Engineer: What surface does this nanobody cover on its target, a cupin domain-containing protein from Aurantimonadaceae?

Analyst: A helix near the N-terminus, the loop following it, and neighbouring loops and strands. All structures and outcomes here come from a prediction model, and real binding may differ.

Engineer: The target sequence is MKASLSDVLARLLKPSPDSEPADGAEAFAHGSMSLRGCLPKAGHPQTLDQDAIYLVATGHCELMQADDTTALKAGDAVFVRAGAEHRFETTSEDFSAWLVLWGPAGGEAPALPPSVFAAIDA

The starting binder, numbered sequentially rather than by an antibody scheme, is QVQLVESGGGLVQAGGSLRLSCAASGRLSRGSLVGWFRQAPGKEREIVGAILGIADATYYADSVRGRVTISRDYAQNTVYLQMNSLKPEDTAVYYCAARTERRRYLSVSPGEFDYWGQGTQVTVSS

Predicted complex (target, then binder):
């Protein structure tokens, strides 16, 4: 199944002001995975219920997570862990992204730490 | 600040075609929303269609869907409205409008547009 960014974003153009505001729309989903096209707004802290990837489609931004700032431009991808607060800043006027969400609510369980036997074998 | 100037209006026979142009002076970024509206005598101004510079996403009103195409020439800073299969009910003054600031609320209602042209008359004869 194919999605085009223009088709997904066109659904955000509405003829009436009494529609609820939206900064994205779902393109398609399969199982726990969904793909959305987004126009993220700068300055708004947010969290997602699932693990996610933003794929920058156009423009550029800065993504703030805790104390870290990551510069992103078209063609870049960034992982955001389920429940992690993040905020877009310094977005260009043409900034848009794909957003892929997947997995269980609350995210995947953390990987187990390496075995103590791995340290001995070394 | 943006100034918008429409051109290309005129008299056309039913079934004919016409291309309207909206030339902008001033900044229309790729994040800008540009709309074409029309107003027939005694009626309220209504959306015809709009284009968002991001991915050239377009919207068309049901009354014109399939008969119009909006396109944008970034080098000329101009937005076009191609109208085909024109009908007498398409007779109206056509306005170009723009919203230059990106907002959380993405709507094509007239109140969402900050800049307006003075309009160009389109008359479709039977």

The best design so far serves as the parent. Binder Ala57 in CDR2 rests on target Ser6, Leu9 and Ala10, while Arg102 in CDR3 hydrogen-bonds to the target backbone at Leu39, Pro40, Glu93 and Phe95. Should Ala57 to Ile with Arg102 to Lys increase affinity?

Analyst: No, a decrease is expected, and no reliable pose emerges. Isoleucine may crowd the helix, though lysine also offers fewer hydrogen bonds.

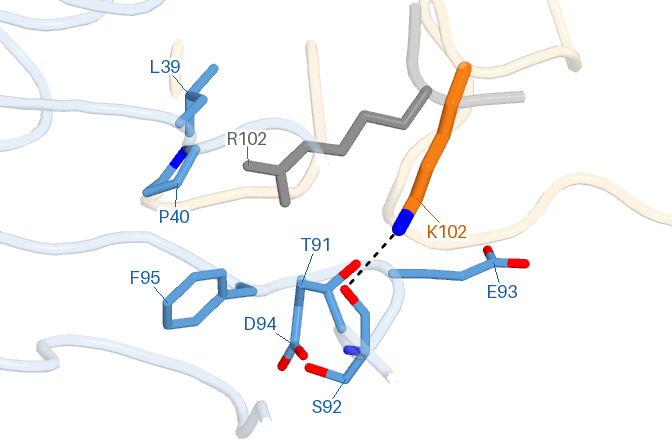
Arg102 to Lys near target Leu39, Pro40, Glu93 and Phe95, with the old side chain gray, the new orange and the target blue. Each close-up shows one of several predicted models, with close polar atoms joined by dashes; the text counts only contacts that most of the models share.

Engineer: Binder Arg104 grazes target Pro21, Ala22 and Lys41. Does Arg104 to His, with Arg102 to Ser, disrupt association?

Analyst: No, predicted association is about unchanged, and the parent stays. His104 meets target Lys41, while Ser102 has no lasting contact. Arg102's hydrogen bonds seem dispensable here, unless histidine compensates.

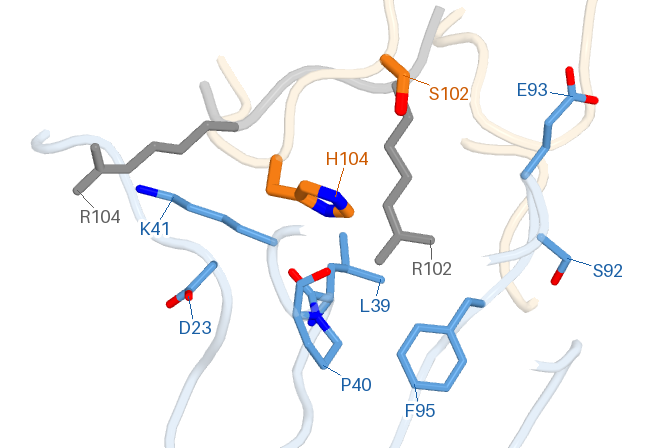
Arg102 to Ser and Arg104 to His near target Leu39, Lys41 and Glu93.

Engineer: Binder Leu33 in CDR1 and Tyr59 in CDR2 touch target Leu13, and Tyr59 also Pro15. How would you classify Leu33 to Asp with Tyr59 to Phe?

Analyst: Affinity-reducing in the model, with no trustworthy pose. A charge against leucine is a plausible cause, but the lost hydroxyl may matter too.

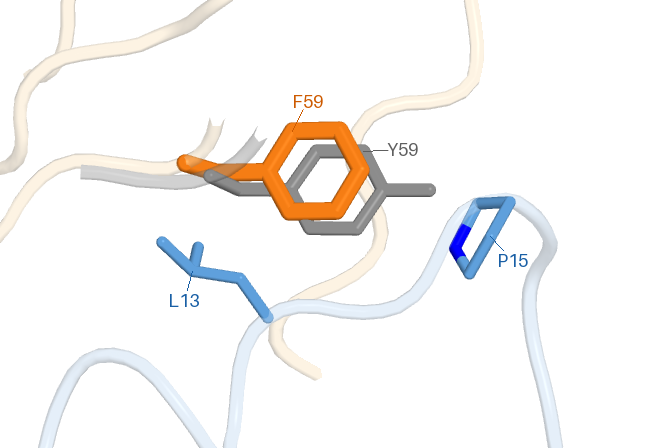
Tyr59 to Phe beside target Leu13 and Pro15.

Engineer: Binder Asp56 brushes target Ser6. Is Asp56 to Arg, with Arg104 to Trp, expected to raise affinity?

Analyst: No, it is expected to fall, and the binder cannot be placed confidently. The original contacts are too light to explain why.

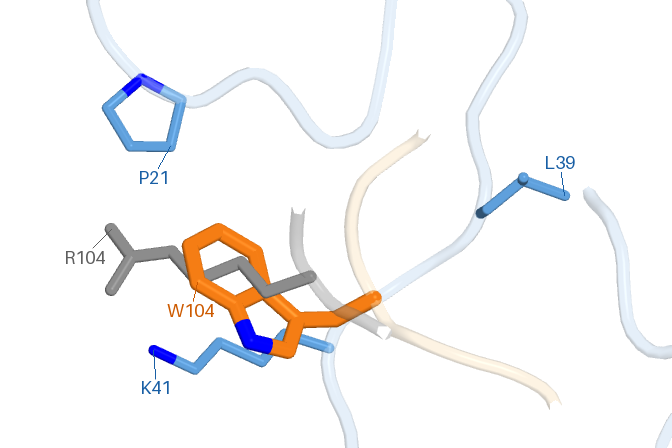
Arg104 to Trp near target Pro21, Leu39 and Lys41.

Engineer: Binder Arg27 forms a salt bridge with target Glu93, and Ser109 skims Pro15. Does Arg27 to Gln with Ser109 to Thr disrupt association?

Analyst: No, association is predicted to improve, and both mutations carry forward. The bridge goes, and Thr109 only skims target Pro15 to Pro17. Binder Leu33 leaves target Leu13, but binder Leu106 gains a backbone hydrogen bond with target Lys14, which may account for the improvement.

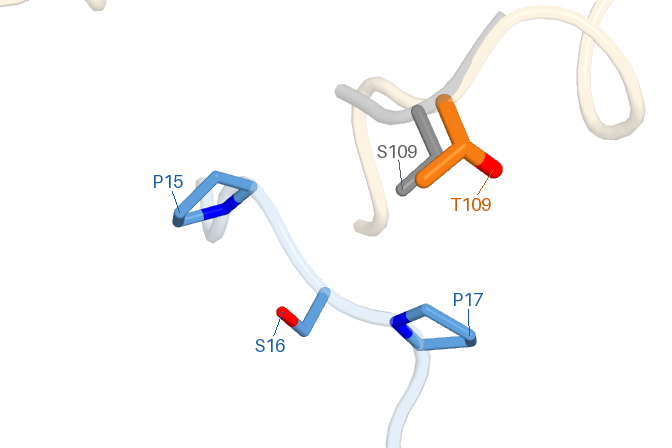
Ser109 to Thr beside target Pro15, Ser16 and Pro17.

Engineer: Binder Ser29 lies against target Glu93 and hydrogen-bonds to it. Where does Ser29 to Pro fall?

Analyst: It is predicted to enhance affinity and becomes the parent. Proline keeps the packing without the hydrogen bond, so the benefit may come from stiffening CDR1.

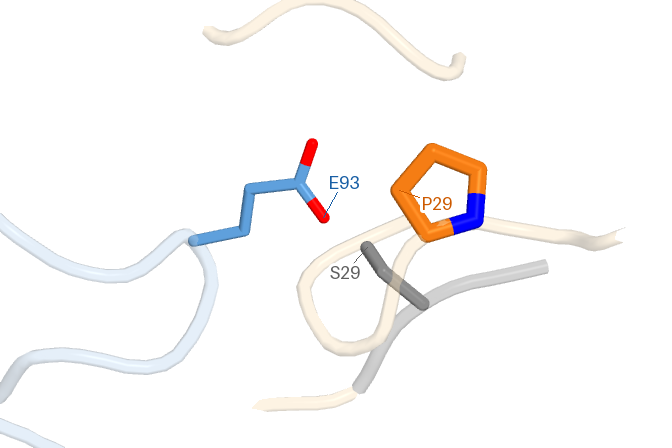
Ser29 to Pro beside target Glu93.

Engineer: Binder Arg104 now shares a backbone hydrogen bond with target Ala22, and Leu106 touches Leu12, Leu13 and Ala22. Should Arg104 to Ile with Leu106 to Met increase affinity?

Analyst: No, a decrease is expected. Ile104 meets target Lys41, and Met106 meets Leu12, Lys14 and Leu39. Both lose Ala22, and binder Tyr105 loses target Glu20, suggesting a looser hold on that loop.

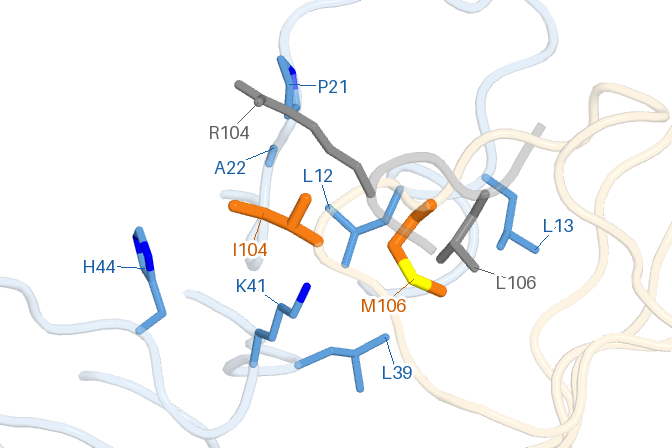
Arg104 to Ile and Leu106 to Met near target Leu12, Ala22, Leu39 and Lys41.

Engineer: Binder Leu52 only just reaches target Leu13. Does Leu52 to Phe disrupt association?

Analyst: Yes, severely in the prediction, leaving no dependable pose. There is probably no room for a ring beside the helix.

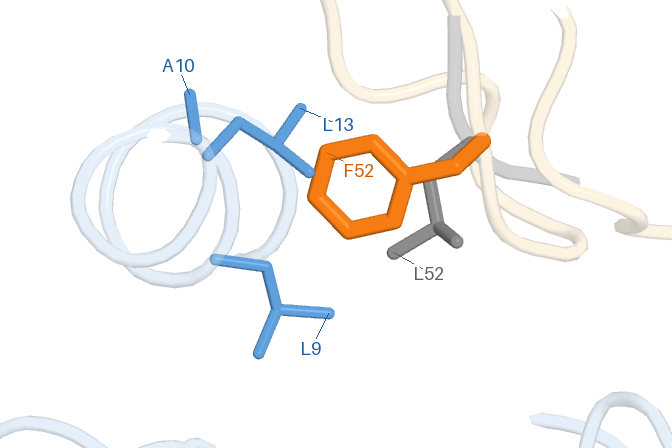
Leu52 to Phe, laid onto the parent's pose, near target Leu9, Ala10 and Leu13.

Engineer: Binder Ile54 sits against target Leu9, Leu39 and Asp94. How does Ile54 to Leu classify?

Analyst: Strongly affinity-reducing by prediction, again without a credible pose. The two are equal in size, so side-chain shape likely matters.

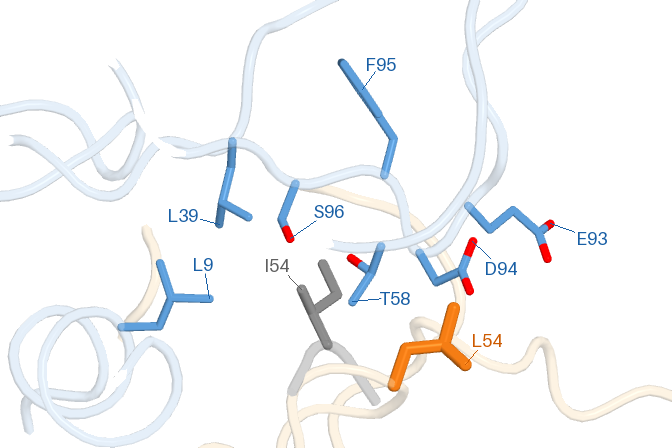
Ile54 to Leu, laid onto the parent's pose, near target Leu9, Leu39 and Asp94.

Engineer: With binder Pro29 on target Glu93 and Arg104 bonded to Ala22, would Pro29 to Ser plus Arg104 to Gly raise affinity?

Analyst: No, a large drop is expected. Ser29 regains its hydrogen bond and binder Arg102 adds contacts, but Gly104 loses its bond, and binder Tyr105 and Leu106 lose target Glu20 and Ala22, respectively. Both loops may become too flexible.

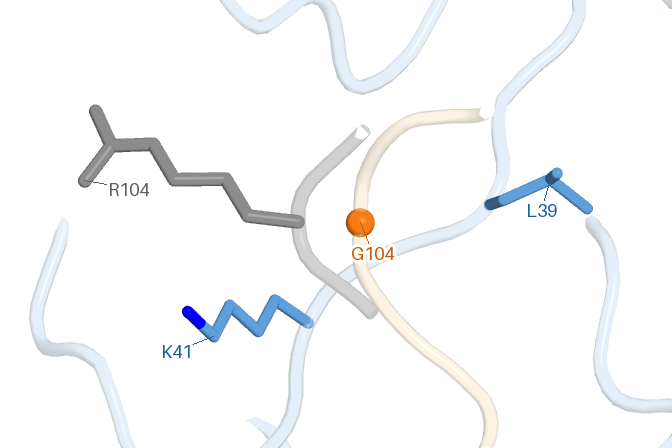
Arg104 to Gly near target Leu39 and Lys41, with the parent laid onto the new pose.

Engineer: Binder Val108 covers target Leu13 and Pro15 and pairs with the Lys14 backbone. Does Val108 to Tyr disrupt association?

Analyst: Yes, the model predicts heavy disruption. Tyrosine keeps those contacts, but binder Tyr59 loses target Pro15, and binder Arg104 and Leu106 lose target Ala22. The ring probably displaces its neighbours.

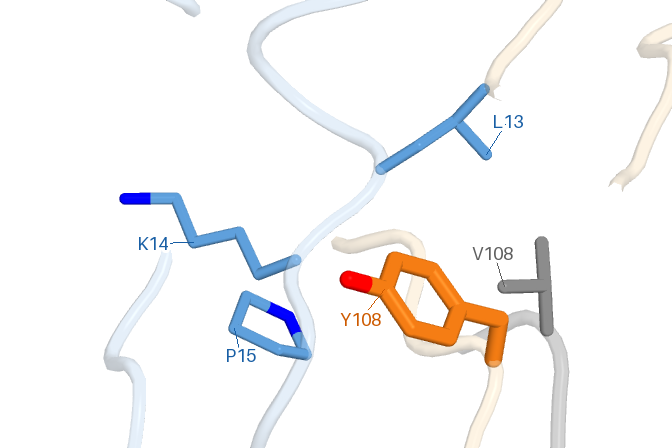
Val108 to Tyr beside target Leu13, Lys14 and Pro15.

Engineer: Binder Gln27 has no stable contact, while Leu106 touches target Leu12, Leu13 and Ala22. How would you classify Gln27 to Arg with Leu106 to Tyr?

Analyst: Strongly affinity-enhancing in the model, so this becomes the parent. Arg27 restores the bridge to target Glu93. Tyr106 makes backbone hydrogen bonds with target Leu12 and Lys14 and joins binder Leu33 and Leu52 on Leu13, though binder Ile54 loses target Leu9. Either the bridge or the tighter cluster could be responsible.

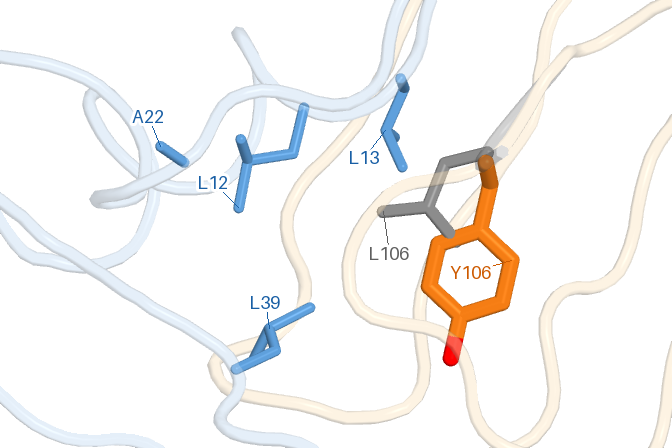
Leu106 to Tyr near target Leu12, Leu13, Ala22 and Leu39.

Engineer: Binder Tyr105 lies on target Leu12, Glu20 and Pro21 and hydrogen-bonds to the Asp18 backbone. Should Tyr105 to Pro, with its neighbour Tyr106 to Ser, increase affinity?

Analyst: No, a steep decrease is expected. Pro105 retains only target Pro21, and Ser106 merely brushes Leu12 and Leu13. Removing both rings probably strips away too much packing and hydrogen bonding.

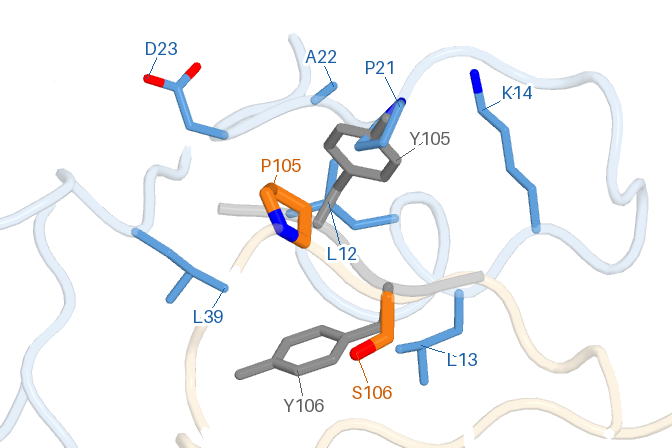
Tyr105 to Pro and Tyr106 to Ser near target Leu12, Leu13 and Pro21.

Engineer: Binder Arg104 now hydrogen-bonds to the target Ala22 backbone and touches Lys41, while Ser107 grazes Lys14, Ser16 and Pro17. Does Arg104 to Lys with Ser107 to Gly disrupt association?

Analyst: Yes, predicted association weakens greatly. Both new residues make only faint contact, and binder Arg102 and Tyr106 lose hydrogen bonds to target Pro40 and Leu12, respectively. Either mutation could unsettle CDR3.

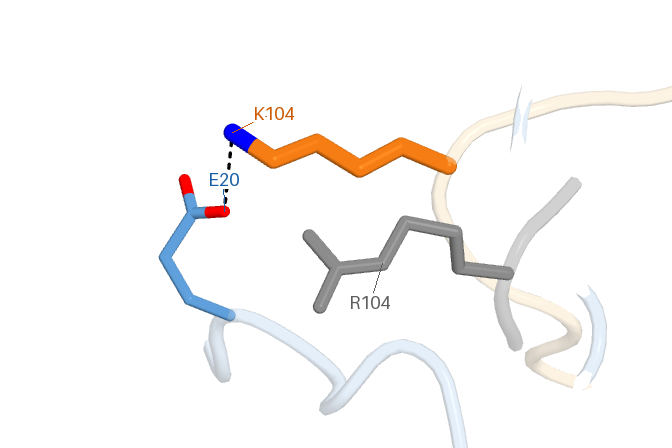
Arg104 to Lys near target Glu20, with the parent laid onto the new pose.

Engineer: Binder Ile54 touches target Leu39 and Asp94, and Ala57 still faces the helix. What class is Ile54 to Thr with Ala57 to Val?

Analyst: Sharply affinity-reducing, as modelled. Thr54 adds target Ser96 and Val57 adds Leu13, but binder Ala55 loses target Ser6. Valine may push CDR2 outward, or threonine may be too polar beside Leu39.

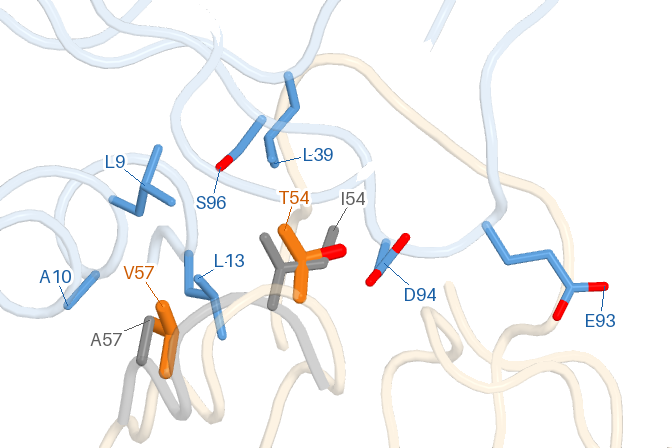
Ile54 to Thr and Ala57 to Val near target Leu9, Leu13, Leu39 and Ser96.

Engineer: Which design is best overall?

Analyst: The one carrying Ser29 to Pro, Leu106 to Tyr and Ser109 to Thr, with Arg27 restored. It is predicted to bind far better than the start, with a confidently modelled interface. Its sequence is QVQLVESGGGLVQAGGSLRLSCAASGRLPRGSLVGWFRQAPGKEREIVGAILGIADATYYADSVRGRVTISRDYAQNTVYLQMNSLKPEDTAVYYCAARTERRRYYSVTPGEFDYWGQGTQVTVSS

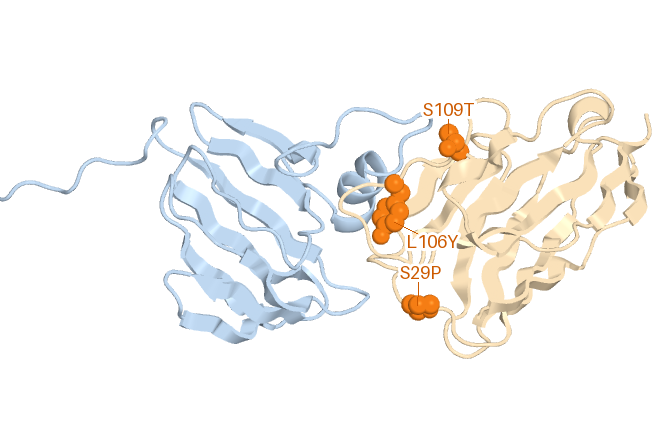
The final complex, target pale blue and binder pale orange, with side chains differing from the start as orange spheres.

Engineer: What does this target want from a binder?

Analyst: The predictions favor hydrophobic enclosure of target Leu13 by binder Leu33, Leu52, Tyr59, Tyr106 and Val108, with backbone pairing to target Leu12 and Lys14. They favor small binder Ala55 and Ala57 against the helix, Ile54 against target Leu39, and Tyr105 and Arg104 along the target loop from Asp18 to Ala22. Near target Glu93 and Asp94, the best design places Pro29 and salt bridges from Arg27 and Arg30.

They disfavor rings at binder positions 52 and 108 and leucine at 54. With less certainty, since these mutations come paired, they also disfavor charge at 33, larger residues at 57, glycine at 104 or 107, and losing both CDR3 tyrosines at 105 and 106.